User: The target is a response regulator receiver domain protein from Leptospira, and the binder is a nanobody.

Target: MNPTQGNGTSTTIQTIRILIAEDDHINQIIAKRMFQKSGYEVEIVNNGLEVLTAIRRSKYDIIYLDLIMPELGGFETARRLREEFKESAEPPWIVALTAMSLADEFEEYLESGMDSFISKPYKLEDIRNSIDDYFVRKSK

Starting design: QVQLQESGGGLVQAGGSLRLSCVASGRIGSIYTMVWFRQAPGKERKFVAAIIGHRTIYAESVKGRFTISRDNAKNTVHLQMNSLKPEDTAVYYCHSRDLPNRAQYWGKGTQVTVSS

Here is the predicted structure of the unmutated complex.
């Protein structure tokens, strides 16, 4: 476990950084609120191109990508992230956010380099499980 | 290295059932993603079912008839195939990725033949 909260001292444990790409403003507000209720602050961007800009300024541990976004969709964004981090020892964990079944798109899901997915609408438990999966993976 | 071995294929009449298993062995704790694909003679490989963490996904052609499940204690994933049709005839392959290095692993396949 790598929790984000300390007891108010200045020497806190390193927290994970979470980026969410979601183009719908209502869904952005909902997502931010739900992650906060799970104990996590997130940065939100509007599309895949903004993800690519953001990763050049900051390191993100987990990136959530809505599959359908203007400018650059989730699968192509993931593909470009994998190329950007192809030599990295610690590439980001990439999670698809999808309102639809991945069945018809499953080969593209695998080829794009997505690590996991969450079905929309997601619940607090889905968020907690998704982050827990990241920590379990990282402890290996 | 991770090694994947499928079993459980065979010949069955239409309407019957088979249970496929994919056992993962080698240097891997638990497998996060396991996928079943199938390939009929002369056709492209096609997605059948996947388990990703605790989530499952099914191709529309098998939804309601096939069930994927995981036995973490044995590093084994099963595909229960019910109400089999001749269209299900194929070699079935299991596939996995080893996170964190994302190395891809494929089994050698197990033949499923459904006679009418």
């Amino acid at each position: 476990m790598n929790p984000t909260q300390g007891n108010g001292t200045s020497t806190t444990i390193q927290t994970i950084r979470i980026l969410i790409a979601e183009d719908d403003h209502i869904n952005q507000i909902i997502a931010k609120r739900m992650f906060q209720k799970s104990g996590y602050e997130v940065e939100i961007v509007n599309n895949g191109l903004e993800v690519l800009t953001a990763i050049r300024r900051s390191k993100y541990d987990i990136i959530y990508l809505d599959l359908i976004m203007p400018e650059l969709g989730g699968f192509e964004t993931a593909r470009r992230l994998r190329e950007e981090f192809k030599e990295s020892a610690e590439p980001p964990w990439i999670v698809a956010l999808t309102a639809m079944s991945l069945a018809d798109e499953f080969e593209e899901y695998l080829e794009s380099g997505m690590d996991s997915f969450i079905s929309k609408p997601y619940k607090l438990e889905d968020i907690r499980n998704s982050i827990d999966d990241y920590f379990v993976r990282k402890s290996k | 290295q991770v090694q994947l071995q499928e079993s459980g294929g065979g010949l069955v009449q239409a309407g019957g059932s088979l249970r496929l298993s994919c056992v993962a062995s080698g240097r891997i704790g638990s497998i996060y993603t396991m996928v079943w694909f199938r390939q009929a003679p002369g056709k492209e490989r096609k997605f059948v079912a996947a388990i990703i963490g605790h989530r499952t996904i099914y191709a529309e052609s098998v939804k309601g008839r096939f069930t994927i499940s995981r036995d973490n204690a044995k590093n084994t994933v099963h595909l229960q195939m019910n109400s089999l049709k001749p269209e299900d005839t194929a070699v079935y392959y299991c596939h996995s990725r080893d996170l964190p290095n994302r190395a891809q692993y494929w089994g050698k396949g197990t033949q499923v033949t459904v006679s009418s």

How does it sit?

Model: All structures and binding effects here are computed, not measured. Numbering is sequential along each chain, not by antibody convention.

Binder V35, F47, A50, I52 and I57 surround target F106, and framework F37 rests on target L110. In CDR1, Y32 lies against target W93 and hydrogen-bonds to S116 and D133. CDR2's R55 and CDR3's R97 bond to the target's backbone.

User: Do A to V at position 50, Y to R at 58, H to R at 95 and R to Q at 102 gain or lose affinity?

Model: They lose much predicted affinity. A50 sat against target F106, and R102 paired with target D115. No reliable pose emerges, so the cause is unclear.

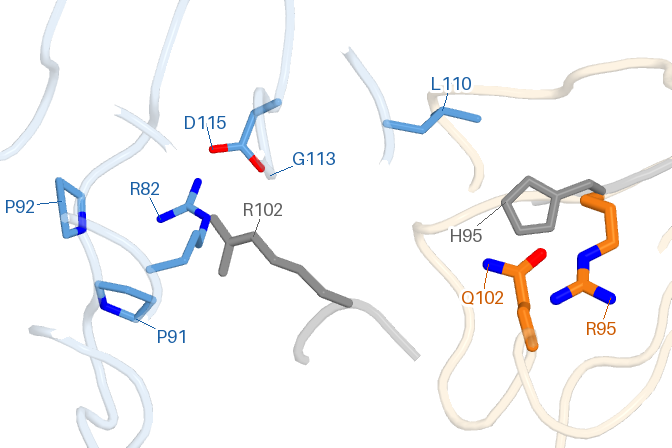
R to Q at 102 and H to R at 95 overlaid on the earlier pose near target R82, L110 and D115, with old side chains gray, new orange and target blue. Each close-up shows one of several predicted models, with close polar atoms joined by dashes; the text counts only contacts that most of the models share.

User: Would S to N at 30, Y to R at 32, A to V at 50 and N to S at 101 loosen the grip?

Model: Yes, the modelled grip loosens greatly. R32 forms a salt bridge with target D133 but gives up W93 and S116. N30 loses the bond to target K140, and binder I52 and I57 leave target F106.

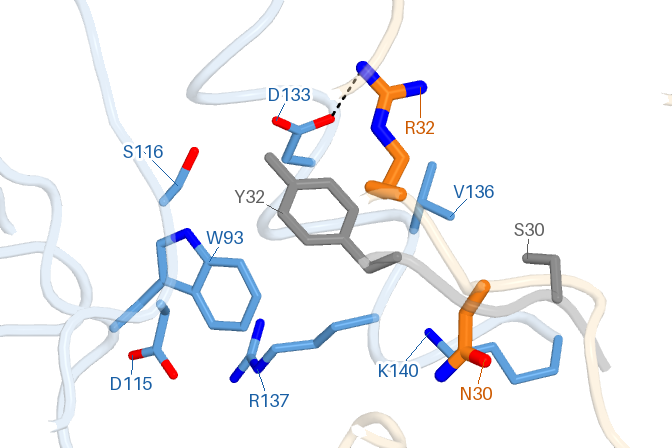
Y to R at 32 and S to N at 30, with target W93, D133 and K140.

User: How does a design with Y to N at 32, R to K at 55 and P to L at 100 compare?

Model: It is predicted to fall short of the start. N32 trades the tyrosine's contacts for target R137, and K55 lacks the salt bridge to target D133.

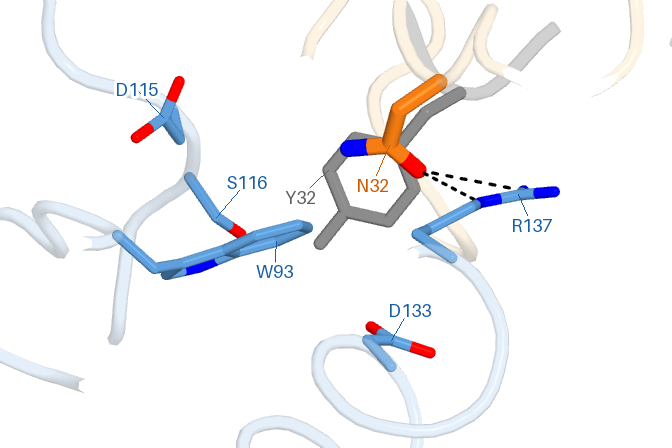
Y to N at 32, with target W93, D133 and R137.

User: Are V to T at 35, L to D at 99 and R to F at 102 favourable?

Model: Together they are predicted to be neutral. T35 still meets target F106. In CDR3, D99 pairs with target R137 but approaches negative D115, whose salt bridge to binder position 102 disappears. These effects may cancel.

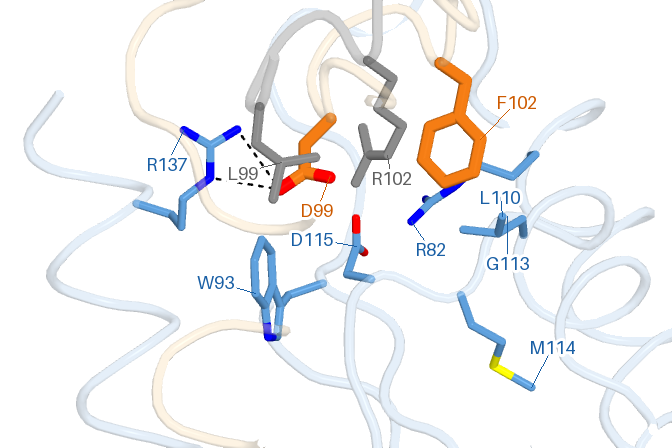
R to F at 102 and L to D at 99, with target R82, D115 and R137.

User: Does R to K at 55 alone gain or lose affinity?

Model: It gains predicted affinity and becomes the best design so far. Lysine keeps the packing and backbone bond with target F117 but drops the salt bridge to D133. These contacts don't explain the gain.

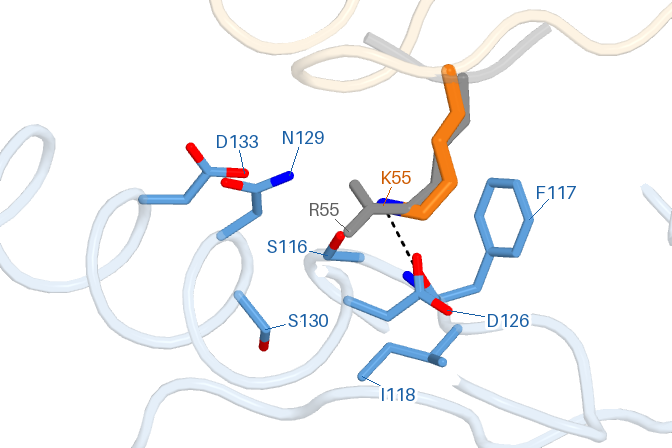
R to K at 55, with target F117 and D133.

User: Would adding R to L at 27 loosen the grip?

Model: No, the expected grip is about the same. Neither side chain at this CDR1 position steadily touches the target, and R27 stays.

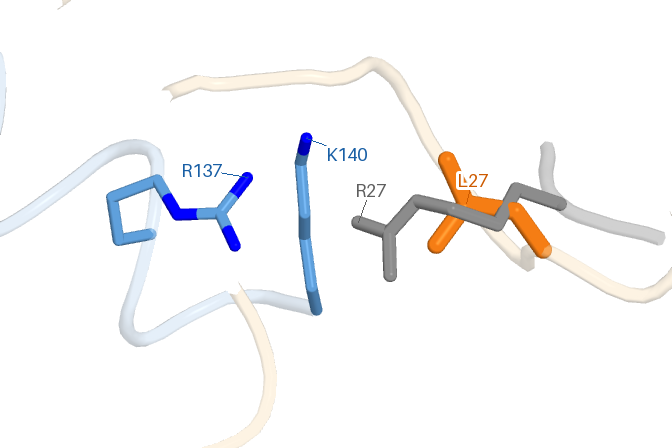
R to L at 27, with target R137 and K140.

User: How do Y to F at 32, I to P at 57, R to L at 97 and R to P at 102 compare?

Model: Predicted binding falls far short, with no dependable pose. F32 lacks the hydroxyl for bonding to target S116 and D133, L97 cannot replace arginine's bonds to the target backbone, and prolines may distort the loops.

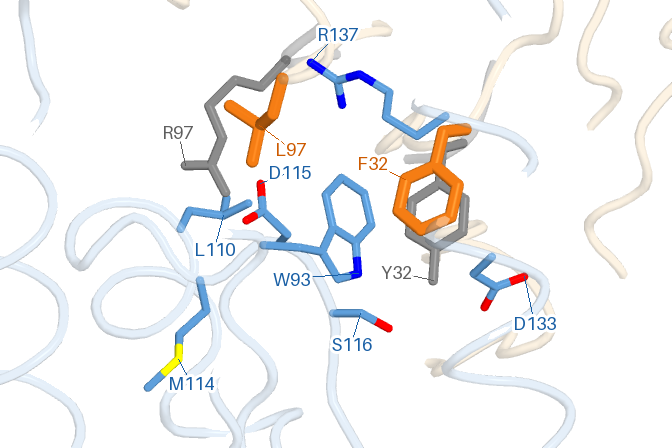
Y to F at 32 and R to L at 97, with target M114, S116 and D133.

User: Is Y to F at 58 favourable?

Model: It is computed as neutral and isn't kept. Either CDR2 ring only grazes target A103, so the hydroxyl seems dispensable.

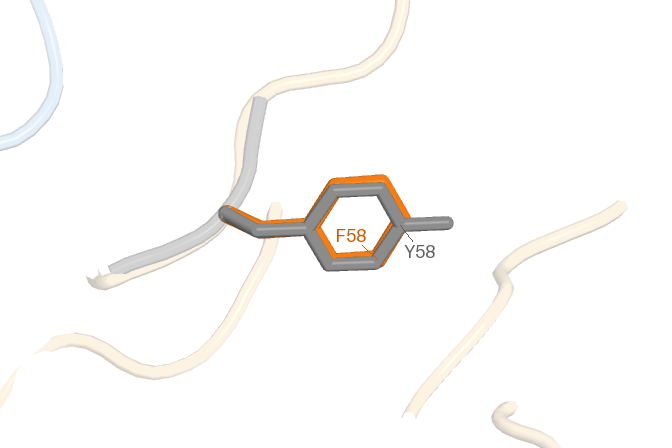
Y to F at 58, with no target residue near enough to draw.

User: Do T to P at 33, A to I at 59 and L to D at 99 gain or lose affinity?

Model: They lose predicted affinity. D99 brings like charge near target D115, and binder Y32 lets go of target W93 and S116, perhaps disturbed by the adjacent proline.

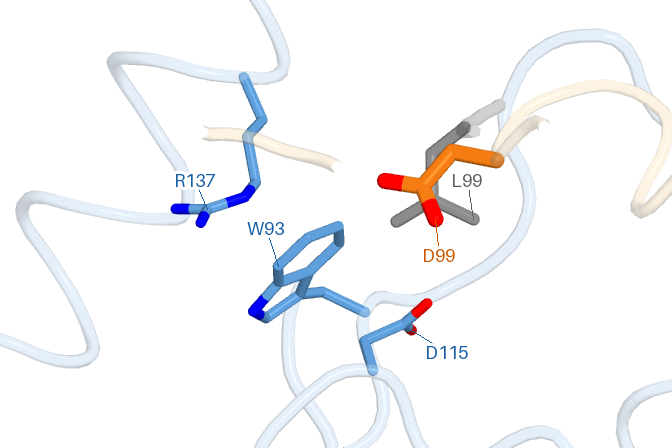
L to D at 99, with target W93, D115 and R137.

User: Would R to Y at 102 loosen the grip?

Model: No, the modelled grip holds level, so R102 stays. Tyrosine removes a like charge beside target R82, touches P91 and bonds to D115, but binder F47 loses target A103.

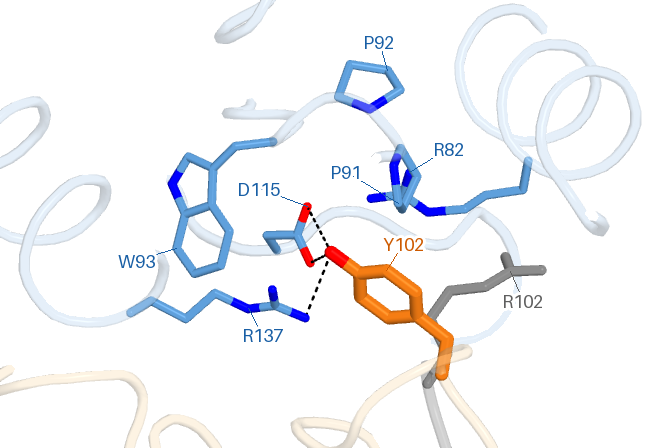
R to Y at 102, with target R82, P91 and D115.

User: How do R to H at 27, I to T at 52, I to R at 57 and R to I at 97 compare?

Model: They are predicted to fall far short, in a different pose. T52 and R57 lose target F106, and I97 lacks the bonds to the target backbone. Polar CDR2 residues probably suit this greasy patch poorly.

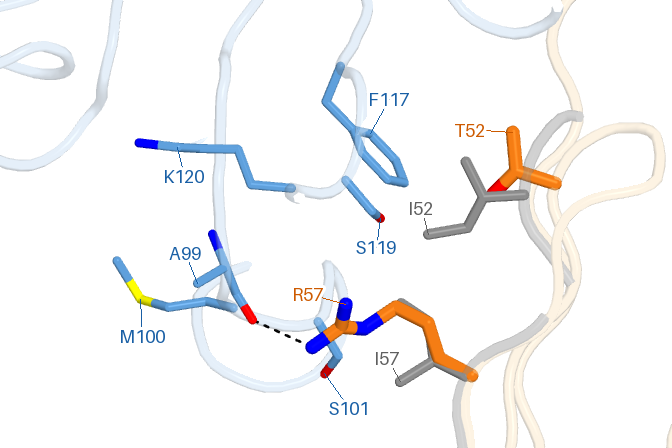
I to R at 57 and I to T at 52 near target S101 and F117, with the old binder overlaid on the new pose.

User: Are S to Y at 30, I to V at 57 and L to F at 99 favourable?

Model: Yes, the prediction is favourable, and all are kept. Y30 leans on target K140, V57 retains isoleucine's partners, and F99 extends from target W93 to P91, P92, D115 and R137. The added aromatic packing may help, though no mutation is isolated.

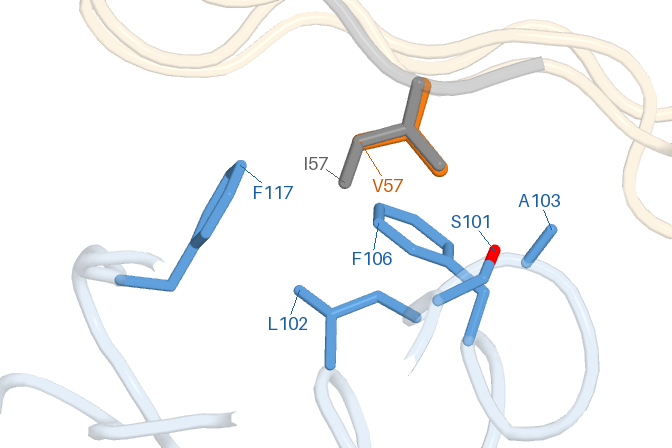
I to V at 57, with target L102, A103, F106 and F117.

User: Does I to T at 52 alone gain or lose affinity?

Model: It loses predicted affinity. Isoleucine reached target F106, Y109, S116 and F117, while threonine keeps only F117. It is probably too small and polar for this aromatic cluster.

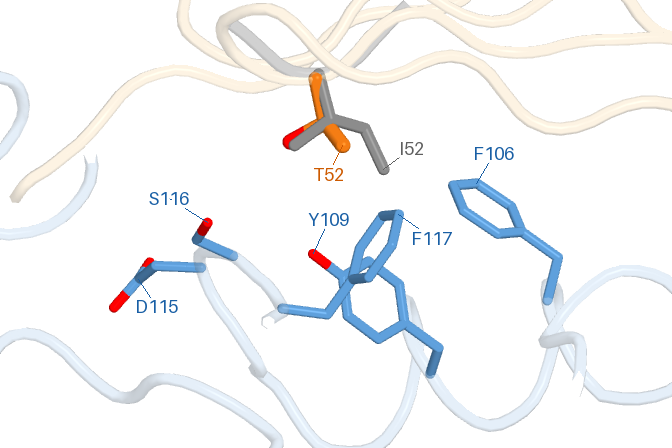
I to T at 52, with target F106, Y109 and F117.

User: Would A to E at 50, H to N at 54 and R to F at 97 loosen the grip?

Model: Yes, the predicted grip loosens sharply, leaving no trustworthy pose. E50 may bury a charge against target F106, and F97 cannot make arginine's bond to the backbone of target L110.

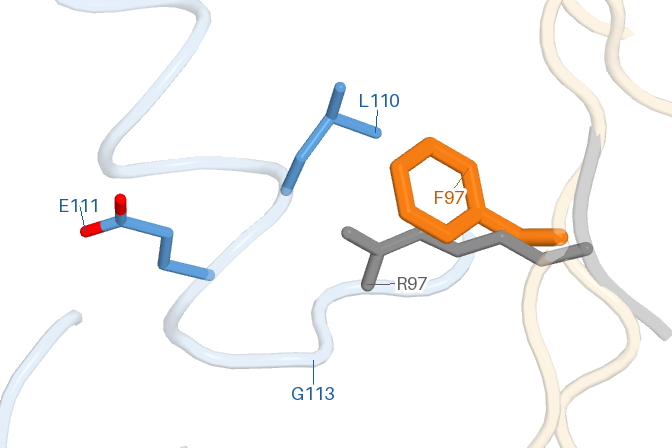
R to F at 97 overlaid on the earlier pose, with target L110, E111 and G113.

User: How do Y to T at 30, K to R at 55, H to R at 95 and F to W at 99 compare?

Model: Their computed affinity falls short of the best design so far. T30 loses packing with target K140, W99 loses target P92, and R95 meets target L110. R55 pairs with target D126 but reverses an earlier improvement, which may contribute.

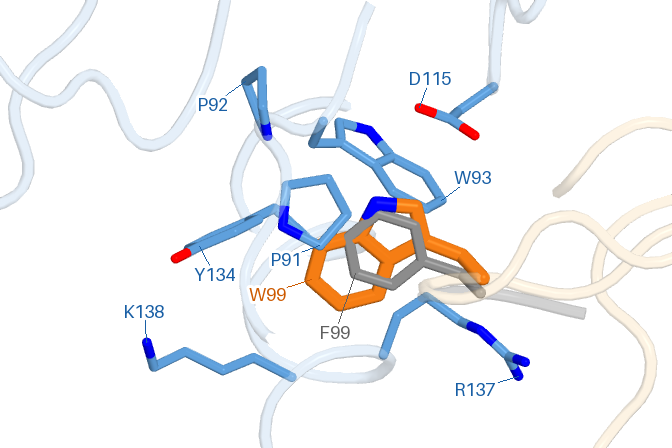
F to W at 99, with target P91, P92 and W93.

User: Is V to F at 35 favourable?

Model: No, it is predicted to be strongly unfavourable. This CDR1 position still touches target F106 and L110, but binder Y30 loses target K140. The bulky ring may crowd the interface.

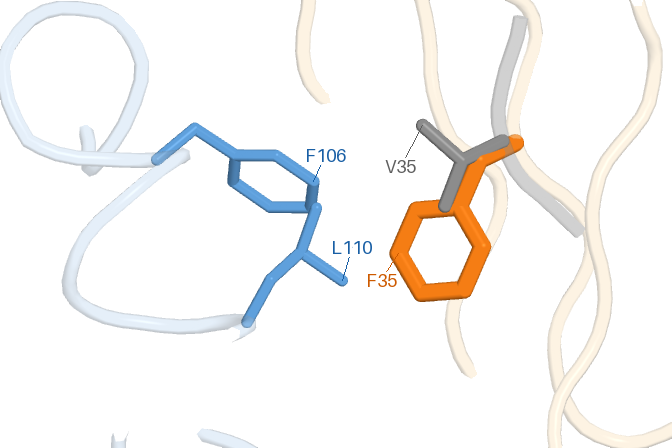
V to F at 35, with target F106 and L110.

User: Do T to I at 33, F to S at 99, P to L at 100 and R to Y at 102 gain or lose affinity?

Model: They gain predicted affinity and are kept. I33 only brushes the target, and S99 surrenders the ring's packing. However, Y102 hydrogen-bonds to target R82, D115 and R137, L100 meets target K140, and Y30 reaches target W93. Y102 alone was neutral earlier, so the smaller S99 may give its neighbours room.

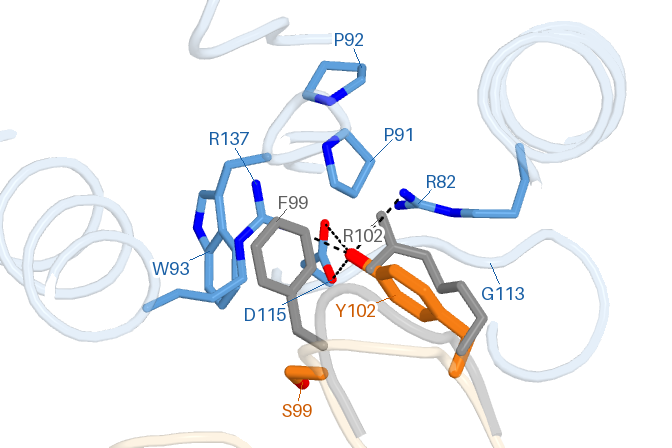
R to Y at 102 and F to S at 99, with target R82, D115 and R137.

User: Which design is best overall?

Model: That last one, predicted to bind far better than the start: QVQLQESGGGLVQAGGSLRLSCVASGRIGYIYIMVWFRQAPGKERKFVAAIIGHKTVYAESVKGRFTISRDNAKNTVHLQMNSLKPEDTAVYYCHSRDSLNYAQYWGKGTQVTVSS

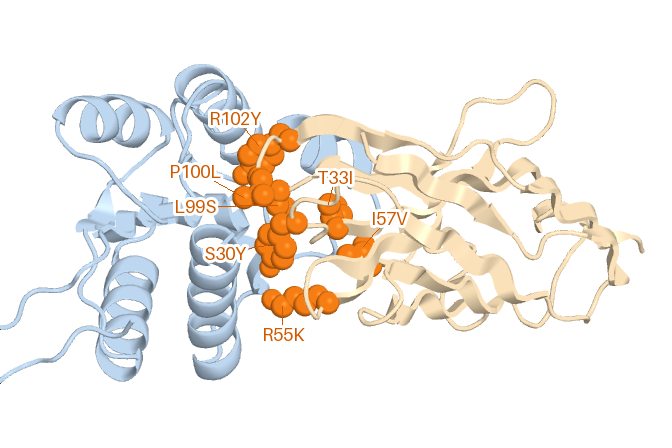
The final complex, with target pale blue, binder pale orange and side chains changed from the start as orange spheres.

User: What does this target want from a binder?

Model: The predictions favour closely fitted hydrophobic side chains over target F106, L110 and F117: binder V35, F37, F47, A50, I52 and V57. Around that patch, they favour binder Y32 for packing and hydrogen bonds, and K55 and R97 for bonds to the target backbone. Binder Y30 and Y102 do well alongside S99 and L100.

In the binder, they argue against bulk at 35, a small polar residue at 52 and arginine at 55. Replacing Y32, A50 or R97 also looks costly, though those mutations only appear in combinations.